# Side-chain variants of a minibinder against a TfoX C-terminal domain-containing protein

The target was a TfoX C-terminal domain-containing protein from Alphaproteobacteria, and the sequence used may represent a single domain of it.

Target sequence: MKMTRKISQMRNLGPAMERMLAEIDIRNEDDLREKGAIDAWHQLRFVFGKRISLVALYAMHASLEDRLWQDVSKQEKARLKRAATESKTSRNNAKAAPATQHGQD

Starting design, a helical minibinder of 68 residues: MSREKFERIKEKYKRQLRNKYRELKKKGASKDEIREAITDIYHFAWFQDGNDKTAEELKEYAEELLNQ

Here is the predicted structure of the unmutated complex.
């Protein structure tokens, strides 16, 4: 039996984050791990708006690795930011690319 | 949560803000690096223990540090 923690028991995450994550049906460590930090961050921004900064992404990422969020390096922060932005870009590119290119010639 | 508890949380984060500012300043970090680290701390405080009022007070404190 795996021991799963409540959100507020996880490193970097407290009662306020626990309440916000519950609004998107993330109630424990297993839920957060299944969703992933990037997707959870996008859903939080959708529900709670611009108040959800990138530090929430860093905090959830580090939490899943049992690391303090202050230990997330500048390079890791940049990588996480790119991945969150590129996820949107990849979706747009896939939609833009397909059938018309196969057409003529 | 009691008013006294919010004041303790706020003082905790003010100490973190001061300590990080002094640390990075001593290491010769750029203004942009200092601003980023300071901003991340008060955003984190909001997500962990704070409310909008506490976050605004910490933001104001952080700006005072950055303007030293």
């Amino acid at each position: 039996m795996k021991m799963t923690r409540k959100i507020s028991q996880m490193r970097n995450l407290g009662p306020a984050m626990e309440r916000m994550l519950a609004e998107i049906d993330i109630r424990n460590e297993d839920d957060l791990r299944e969703k992933g930090a990037i997707d959870a961050w996008h859903q939080l921004r959708f529900v709670f708006g611009k108040r959800i900064s990138l530090v929430a992404l860093y905090a959830m990422h580090a939490s899943l690795e049992d690391r303090l969020w202050q230990d997330v390096s500048k390079q890791e922060k940049a990588r996480l930011k790119r991945a969150a932005t590129e996820s949107k870009t990849s979706r747009n590119n896939a939609k833009a690319a397909p059938a018309t290119q196969h057409g003529q010639d | 949560m009691s008013r006294e508890k919010f004041e303790r949380i706020k003082e905790k984060y003010k100490r973190q803000l001061r300590n990080k500012y002094r640390e990075l300043k001593k290491k010769g970090a750029s203004k942009d690096e200092i601003r980023e680290a300071i901003t991340d701390i008060y955003h984190f405080a909001w997500f962990q223990d704070g409310n909008d009022k506490t976050a605004e007070e910490l933001k104001e404190y952080a700006e005072e540090l950055l303007n030293q």

The site on the target comprised the helical residues Pro15, Ala16, Met17, Arg19, Met20, Val55, Ala56, Tyr58, Ala59, Trp69, Gln70, Lys74 and Lys77, together with the loop residues Asn12, Leu13, Gly14, Arg51, Ile52 and Ser53. All structures and binding effects here were model predictions, and experiments might show otherwise.

Each step made one change to the binder and was compared with the running best, which was initially the starting design. A change was carried forward only where stated.

## The binder's first and second helices

Step 1 introduced p.Gln16Tyr in helix 1. The starting design could not be placed reliably on the target, so Gln16 had no assignable partners. The change was predicted to be neutral. The variant's placement was also uncertain, suggesting that an aromatic ring here was not enough to define a binding mode.

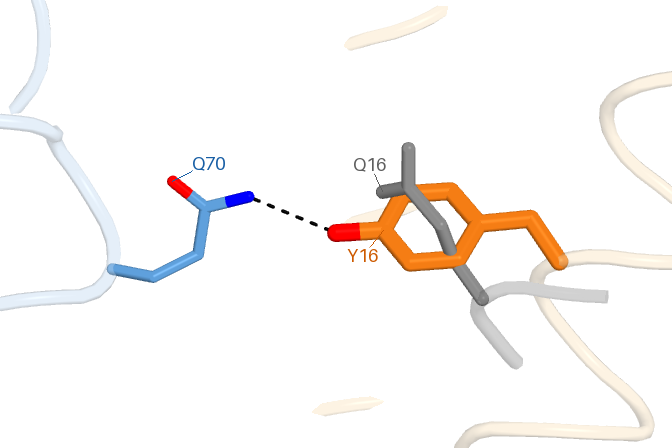
Binder change p.Gln16Tyr beside target Gln70, with the old side chain in gray, the new one in orange and target residues in blue. In every panel, a dashed line is a polar contact in that particular model; the text goes by what most predictions agree on, which may be fewer bonds.

Step 2 made p.Phe44Ile in helix 2, where the contacts of the original ring were likewise unknown. This change was expected to hurt binding. No dependable complex emerged with the smaller, β-branched isoleucine, so the decline could not be traced to a particular interaction.

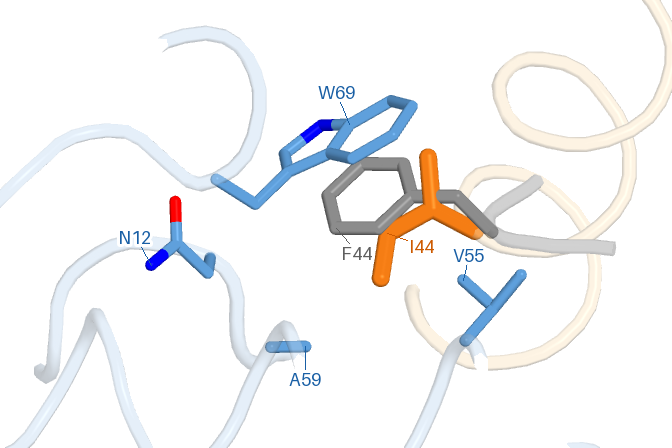
Binder change p.Phe44Ile with target Asn12, Val55, Ala59 and Trp69.

In step 3, p.Ile41Leu replaced a helix 2 isoleucine, whose partners were also unresolved, with its isomer. The exchange was predicted to be neutral. It kept the size and hydrophobicity of the side chain while moving its branch point, and the binder's position remained undefined.

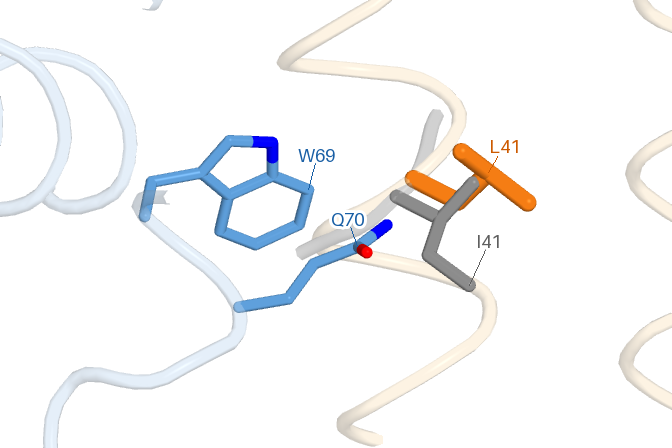
Binder change p.Ile41Leu with target Trp69 and Gln70.

Step 4 applied p.Phe47Leu near the end of helix 2, again at a residue without trustworthy contacts. The change was predicted to be strongly beneficial, and the variant became the running best. The binder now had a well-defined placement, in which Leu47 rested against target Met17, Val55 and Ala56 and formed a main-chain hydrogen bond with the backbone of Met17. Leucine probably fitted this hydrophobic patch better than the larger, rigid ring, allowing the two backbones to approach.

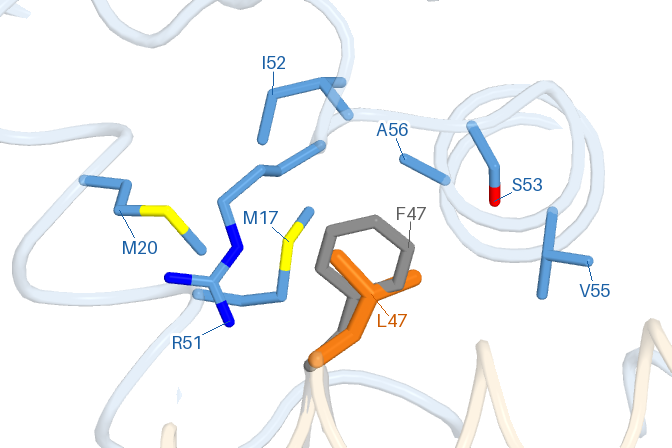
Binder change p.Phe47Leu among target Met17, Met20, Ile52, Val55 and Ala56.

## The binder loop and the surface around target Trp69

Step 5 introduced p.Gly50Leu in the loop following helix 2, where glycine only grazed target Ala16. The substitution was predicted to be deleterious. Leu50 found no lasting partner, although binder Asp49 gained a salt bridge with target Arg19. Meanwhile, binder Gln48 lost its hydrogen bonds to the backbone of target Gly14 and Ala16, and binder Asp52 lost its salt bridge with target Arg51. The cost therefore appeared to be indirect, arising from a shift in the neighbouring residues.

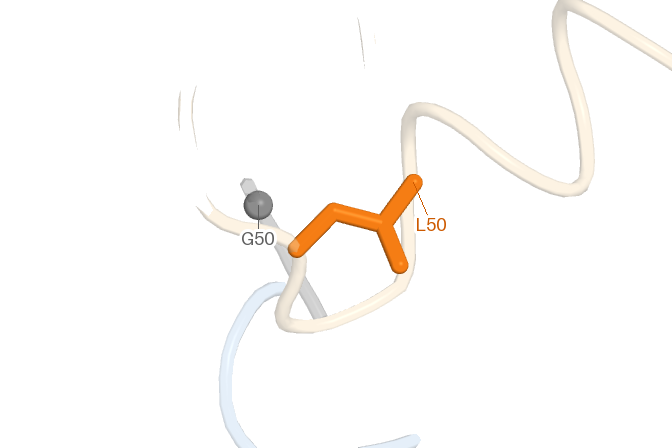
Binder change p.Gly50Leu, with the earlier binder superimposed on the new pose and no target residue near enough to draw.

In step 6, p.Phe44Leu replaced the helix 2 ring that lay against target Asn12, Val55 and Trp69 in the running best. This was expected to hurt binding severely. The variant could no longer be positioned with confidence. Leucine kept the hydrophobic character, but it probably could not reproduce the broad, flat surface that phenylalanine offered to the target's valine and tryptophan.

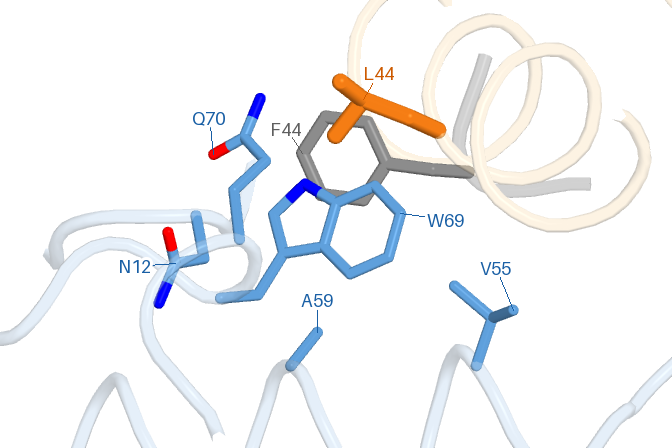
Binder change p.Phe44Leu with target Asn12, Val55, Ala59, Trp69 and Gln70.

Step 7 made p.Ile41Val, shortening a helix 2 side chain that leaned on target Trp69. The change was predicted to be deleterious. Val41 scarcely reached the indole ring, and the hydrogen bond between binder Gln16 and target Gln70 disappeared. The extra carbon of isoleucine seemed to help keep this part of the interface closed.

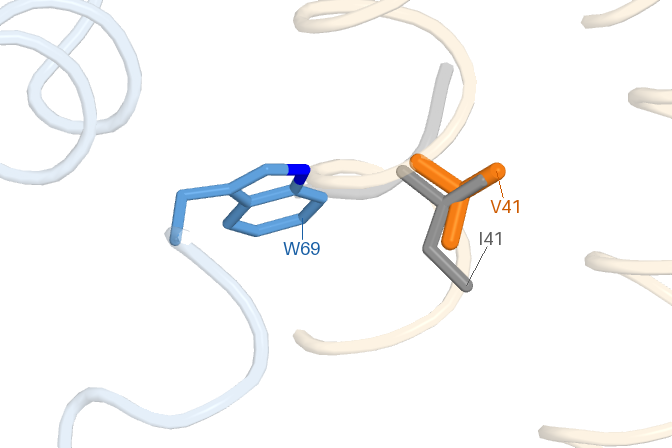
Binder change p.Ile41Val beside target Trp69.

## The region around target Arg51 and Ala16

Step 8 introduced p.Trp46Tyr in helix 2, where tryptophan lay against target Arg51. The exchange was expected to hurt. Tyr46 still contacted the arginine, but binder His43 parted from target Ser53, binder Gln48 lost its main-chain bond with target Ala16, and binder Asp52 no longer paired with target Arg51. Aromatic faces commonly accommodate arginine, and the larger indole may have supported the surrounding contacts better than the phenol did.

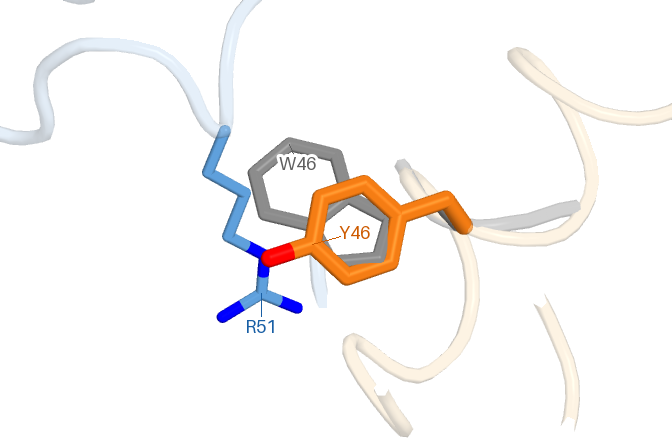
Binder change p.Trp46Tyr beside target Arg51, with the earlier binder superimposed on the new pose.

In step 9, p.Asp52Ser replaced the helix 3 carboxylate that formed a salt bridge with target Arg51. This change was predicted to be strongly deleterious. Ser52 made no persistent contact with the target, and binder Gln48 lost its hydrogen bond to the backbone of target Gly14. A short, uncharged hydroxyl presumably could not stand in for the ion pair, which may also have steadied the end of the adjoining helix.

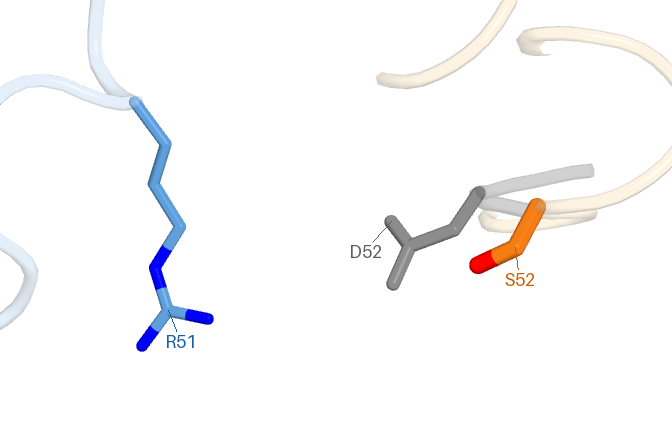
Binder change p.Asp52Ser beside target Arg51.

Step 10 made p.Trp46Gln, placing a flexible amide where the indole had met target Arg51. It was predicted to be deleterious. Gln46 kept only a glancing contact with the arginine, consistent with a preference for a wide packing surface that a slender polar side chain could not provide.

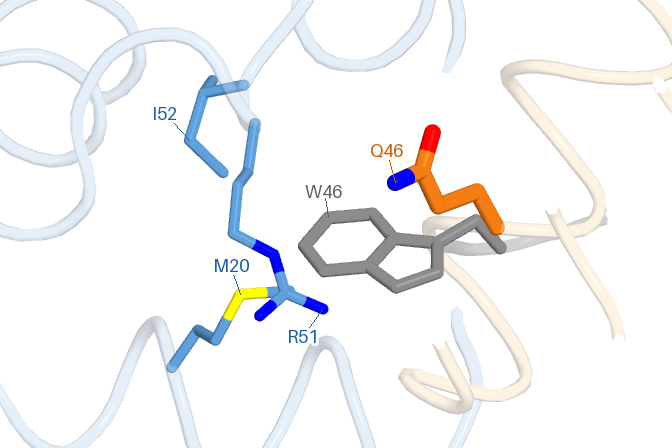
Binder change p.Trp46Gln with target Met20, Arg51 and Ile52.

Step 11 applied p.Trp46Glu, exchanging the same indole next to target Arg51 for an acidic group. The change was expected to hurt greatly. Despite its complementary charge, Glu46 did not stably engage the target, and the main-chain bond between binder Gln48 and target Ala16 was lost. Together with the tyrosine and glutamine variants, this suggested that the arginine was best met by a large ring at binder position 46, with the negative charge supplied from position 52.

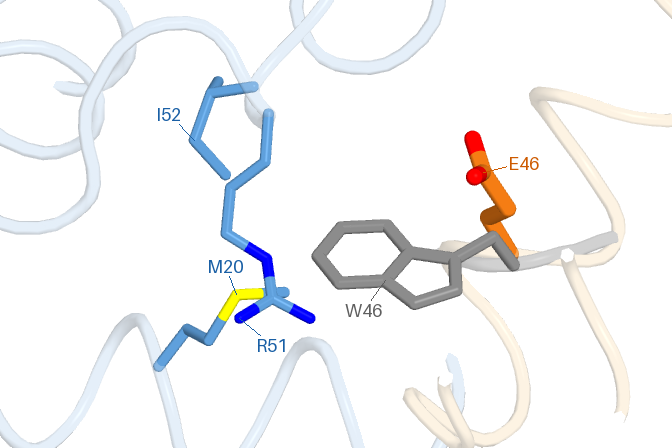
Binder change p.Trp46Glu with target Met20, Arg51 and Ile52.

In step 12, p.Gly50Ile replaced the loop glycine that lightly brushed target Ala16. The substitution was predicted to be neutral. Ile50 had no sustained target contact, binder Asp49 gained a salt bridge with target Arg19, and binder Gln48 lost its hydrogen bonds to the backbone of target Asn12, Gly14 and Ala16. The new ion pair may have offset those losses. Unlike leucine at this position, isoleucine spared the bridge from binder Asp52 to target Arg51, which might account for the difference between the two variants.

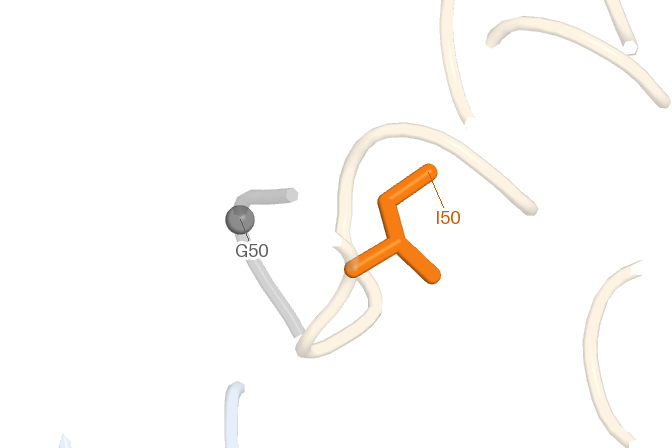
Binder change p.Gly50Ile, with the earlier binder superimposed on the new pose and no target residue within drawing range.

## The face toward target Val55 and the binder's third helix

Step 13 introduced p.Asp40Glu in helix 2, where aspartate contacted target Val55 and Trp69 and formed a salt bridge with target Lys77. The change was expected to help, and it joined Leu47 in the running best. Glu40 had the same partners, so no new contact explained the gain. Its additional methylene may have let the carboxylate reach the lysine more comfortably while the chain lay along the hydrophobic residues.

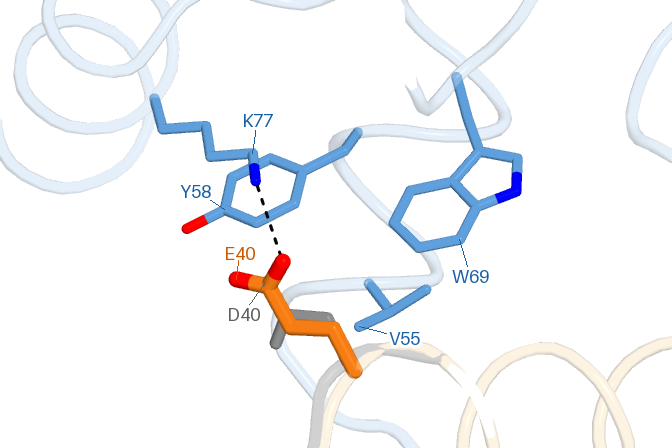
Binder change p.Asp40Glu with target Val55, Tyr58, Trp69 and Lys77.

Step 14 made p.Leu47Ala at the residue that sat against target Met17, Val55 and Ala56 and bonded to the Met17 backbone. This was predicted to be highly deleterious. The complex became too uncertain for contacts to be assigned. A methyl group was probably too small to cover the hydrophobic patch, implying that the earlier gain from leucine reflected fit as well as the removal of bulk.

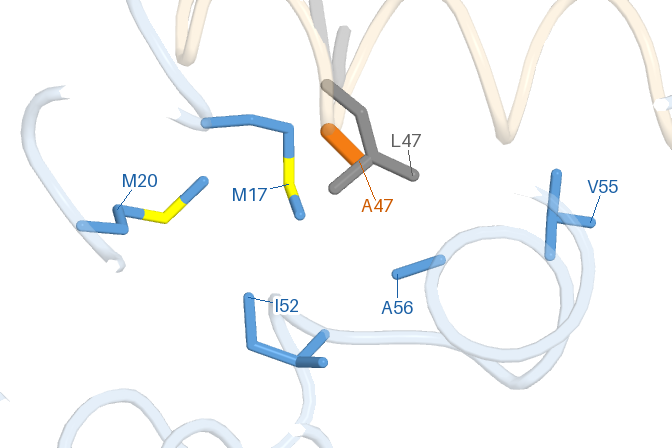
Binder change p.Leu47Ala among target Met17, Met20, Ile52, Val55 and Ala56.

In step 15, p.Thr54Leu altered a helix 3 residue that had no regular contact with the target. The change was predicted to be strongly beneficial and was carried into the running best alongside Glu40 and Leu47. Leu54 did not engage the target either, leaving the result unexplained by direct contacts. Leucine favors helices more than β-branched threonine does, so a better-supported binder fold was one possible cause.

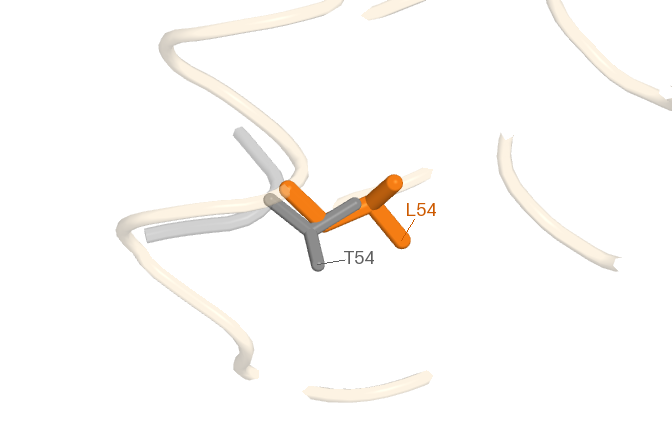
Binder change p.Thr54Leu, with no target residue close enough to be shown.

## The target loops at Asn12 and Ser53 and the adjoining patch

Step 16 applied p.Phe44Ile to the updated running best, in which phenylalanine contacted target Asn12, Val55 and Trp69. In this background the change was expected to hurt severely. The binder lost its well-defined placement. As with isoleucine in step 2 and leucine in step 6, an aliphatic side chain appeared to be a poor substitute for the aromatic ring.

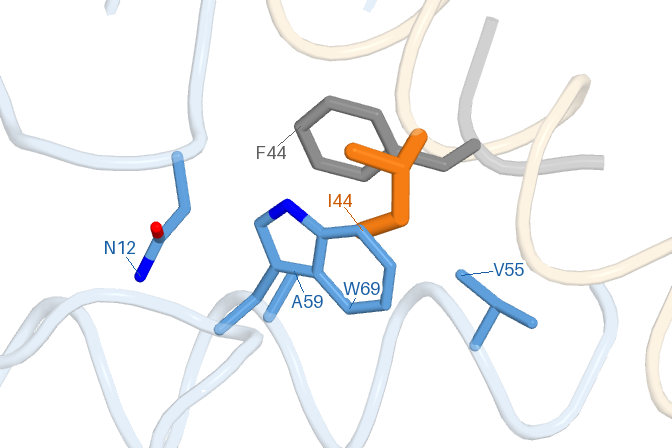
Binder change p.Phe44Ile alongside target Asn12, Val55, Ala59 and Trp69.

Step 17 introduced p.Gln48Leu at the end of helix 2. The glutamine side chain had hydrogen-bonded to the backbone of target Asn12 and Gly14, and its main chain to that of target Ala16. The change was predicted to be strongly deleterious. No reliable arrangement of the complex remained, plausibly because leucine set a nonpolar group against exposed peptide groups. Those bonds had also vanished in the neutral step 12, so their loss alone may not have been the whole cause.

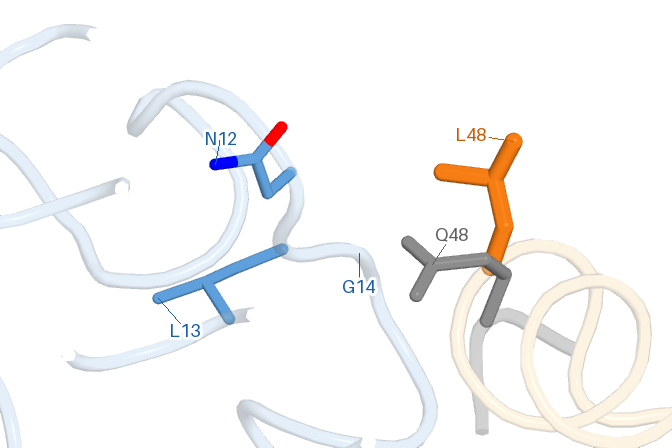
Binder change p.Gln48Leu with target Asn12, Leu13 and Gly14.

In step 18, p.His43Asp replaced a helix 2 imidazole that rested on target Ser53. The exchange was predicted to be neutral, and histidine was retained. Asp43 formed a hydrogen bond to the serine and also contacted target Val55, apparently trading one set of interactions for another of similar value.

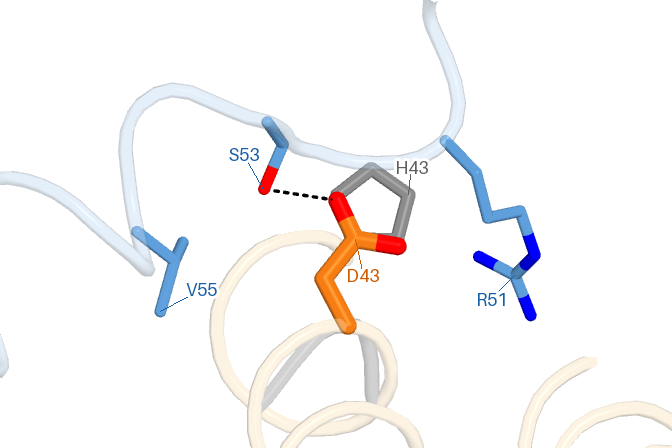
Binder change p.His43Asp with target Arg51, Ser53 and Val55.

Step 19 made p.Leu47Trp, where leucine had covered target Met17, Val55 and Ala56 and shared a backbone hydrogen bond with Met17. The change was expected to hurt greatly. Trp47 still touched target Val55 and Ala56 and reached Met20 and Ile52, but it lost both the packing and the hydrogen bond with Met17. Binder Gln48 also lost its bond to the backbone of target Gly14. The bulky ring probably held the backbones apart, as phenylalanine may have done in the starting design.

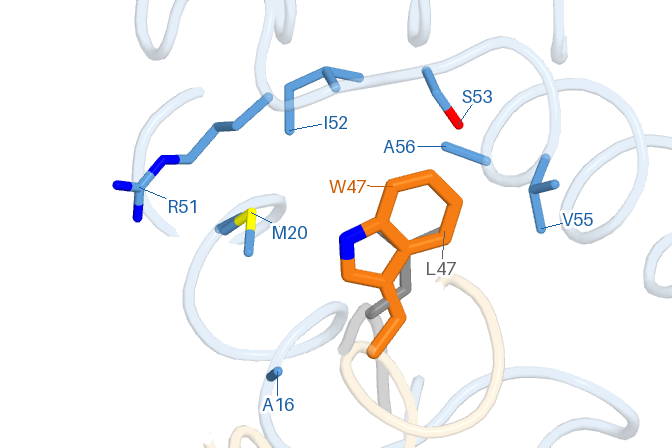
Binder change p.Leu47Trp among target Ala16, Met20, Ile52, Val55 and Ala56.

## The interface as a whole

The best design overall combined p.Asp40Glu, p.Phe47Leu and p.Thr54Leu. Together these changes were predicted to be strongly beneficial relative to the start, and the interface was modelled with confidence.

Best design: MSREKFERIKEKYKRQLRNKYRELKKKGASKDEIREAITEIYHFAWLQDGNDKLAEELKEYAEELLNQ

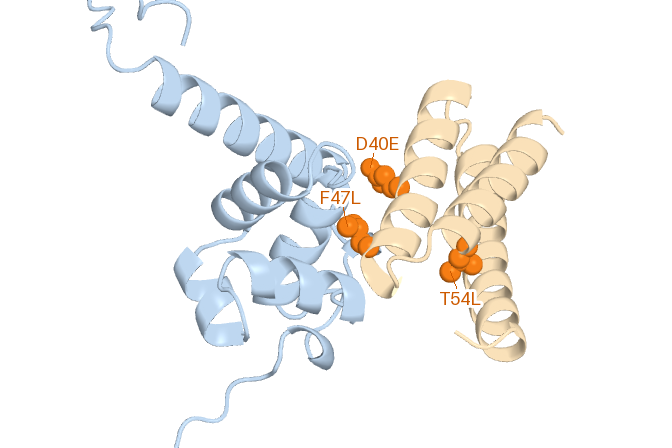
The whole final complex, with the target in pale blue, the binder in pale orange and the side chains that differ from the start as orange spheres.

The predictions favored an interface carried mainly by binder helix 2, with hydrophobic side chains closely matched to the target in shape. Position 47 did best with leucine against target Met17, Val55 and Ala56, where alanine seemed too small and phenylalanine and tryptophan too large. Position 44 favored phenylalanine against target Asn12, Val55 and Trp69, and position 41 preferred isoleucine to valine beside that tryptophan. Position 46 favored tryptophan, which contacted target Arg51 and, in the best design, Met20.

Around this core, the predictions favored glutamine at binder position 48 facing the target backbone, aspartate at 52 paired with target Arg51, and glutamate at 40 paired with target Lys77. Binder Gln16 bonded to target Gln70 and binder Glu33 paired with target Lys74, although neither was varied in a well-defined complex. Position 43 accepted histidine or aspartate, and leucine was preferred to threonine at 54 despite making no steady contact with the target.

The changes to avoid, according to the predictions, were aliphatic replacements for binder Phe44, smaller or acidic replacements for Trp46, a much larger or smaller residue at 47, and removal of the Gln48 amide or the Asp52 charge. Bulky hydrophobic residues in place of binder Gly50 disturbed neighbouring hydrogen bonds and offered no expected gain in binding.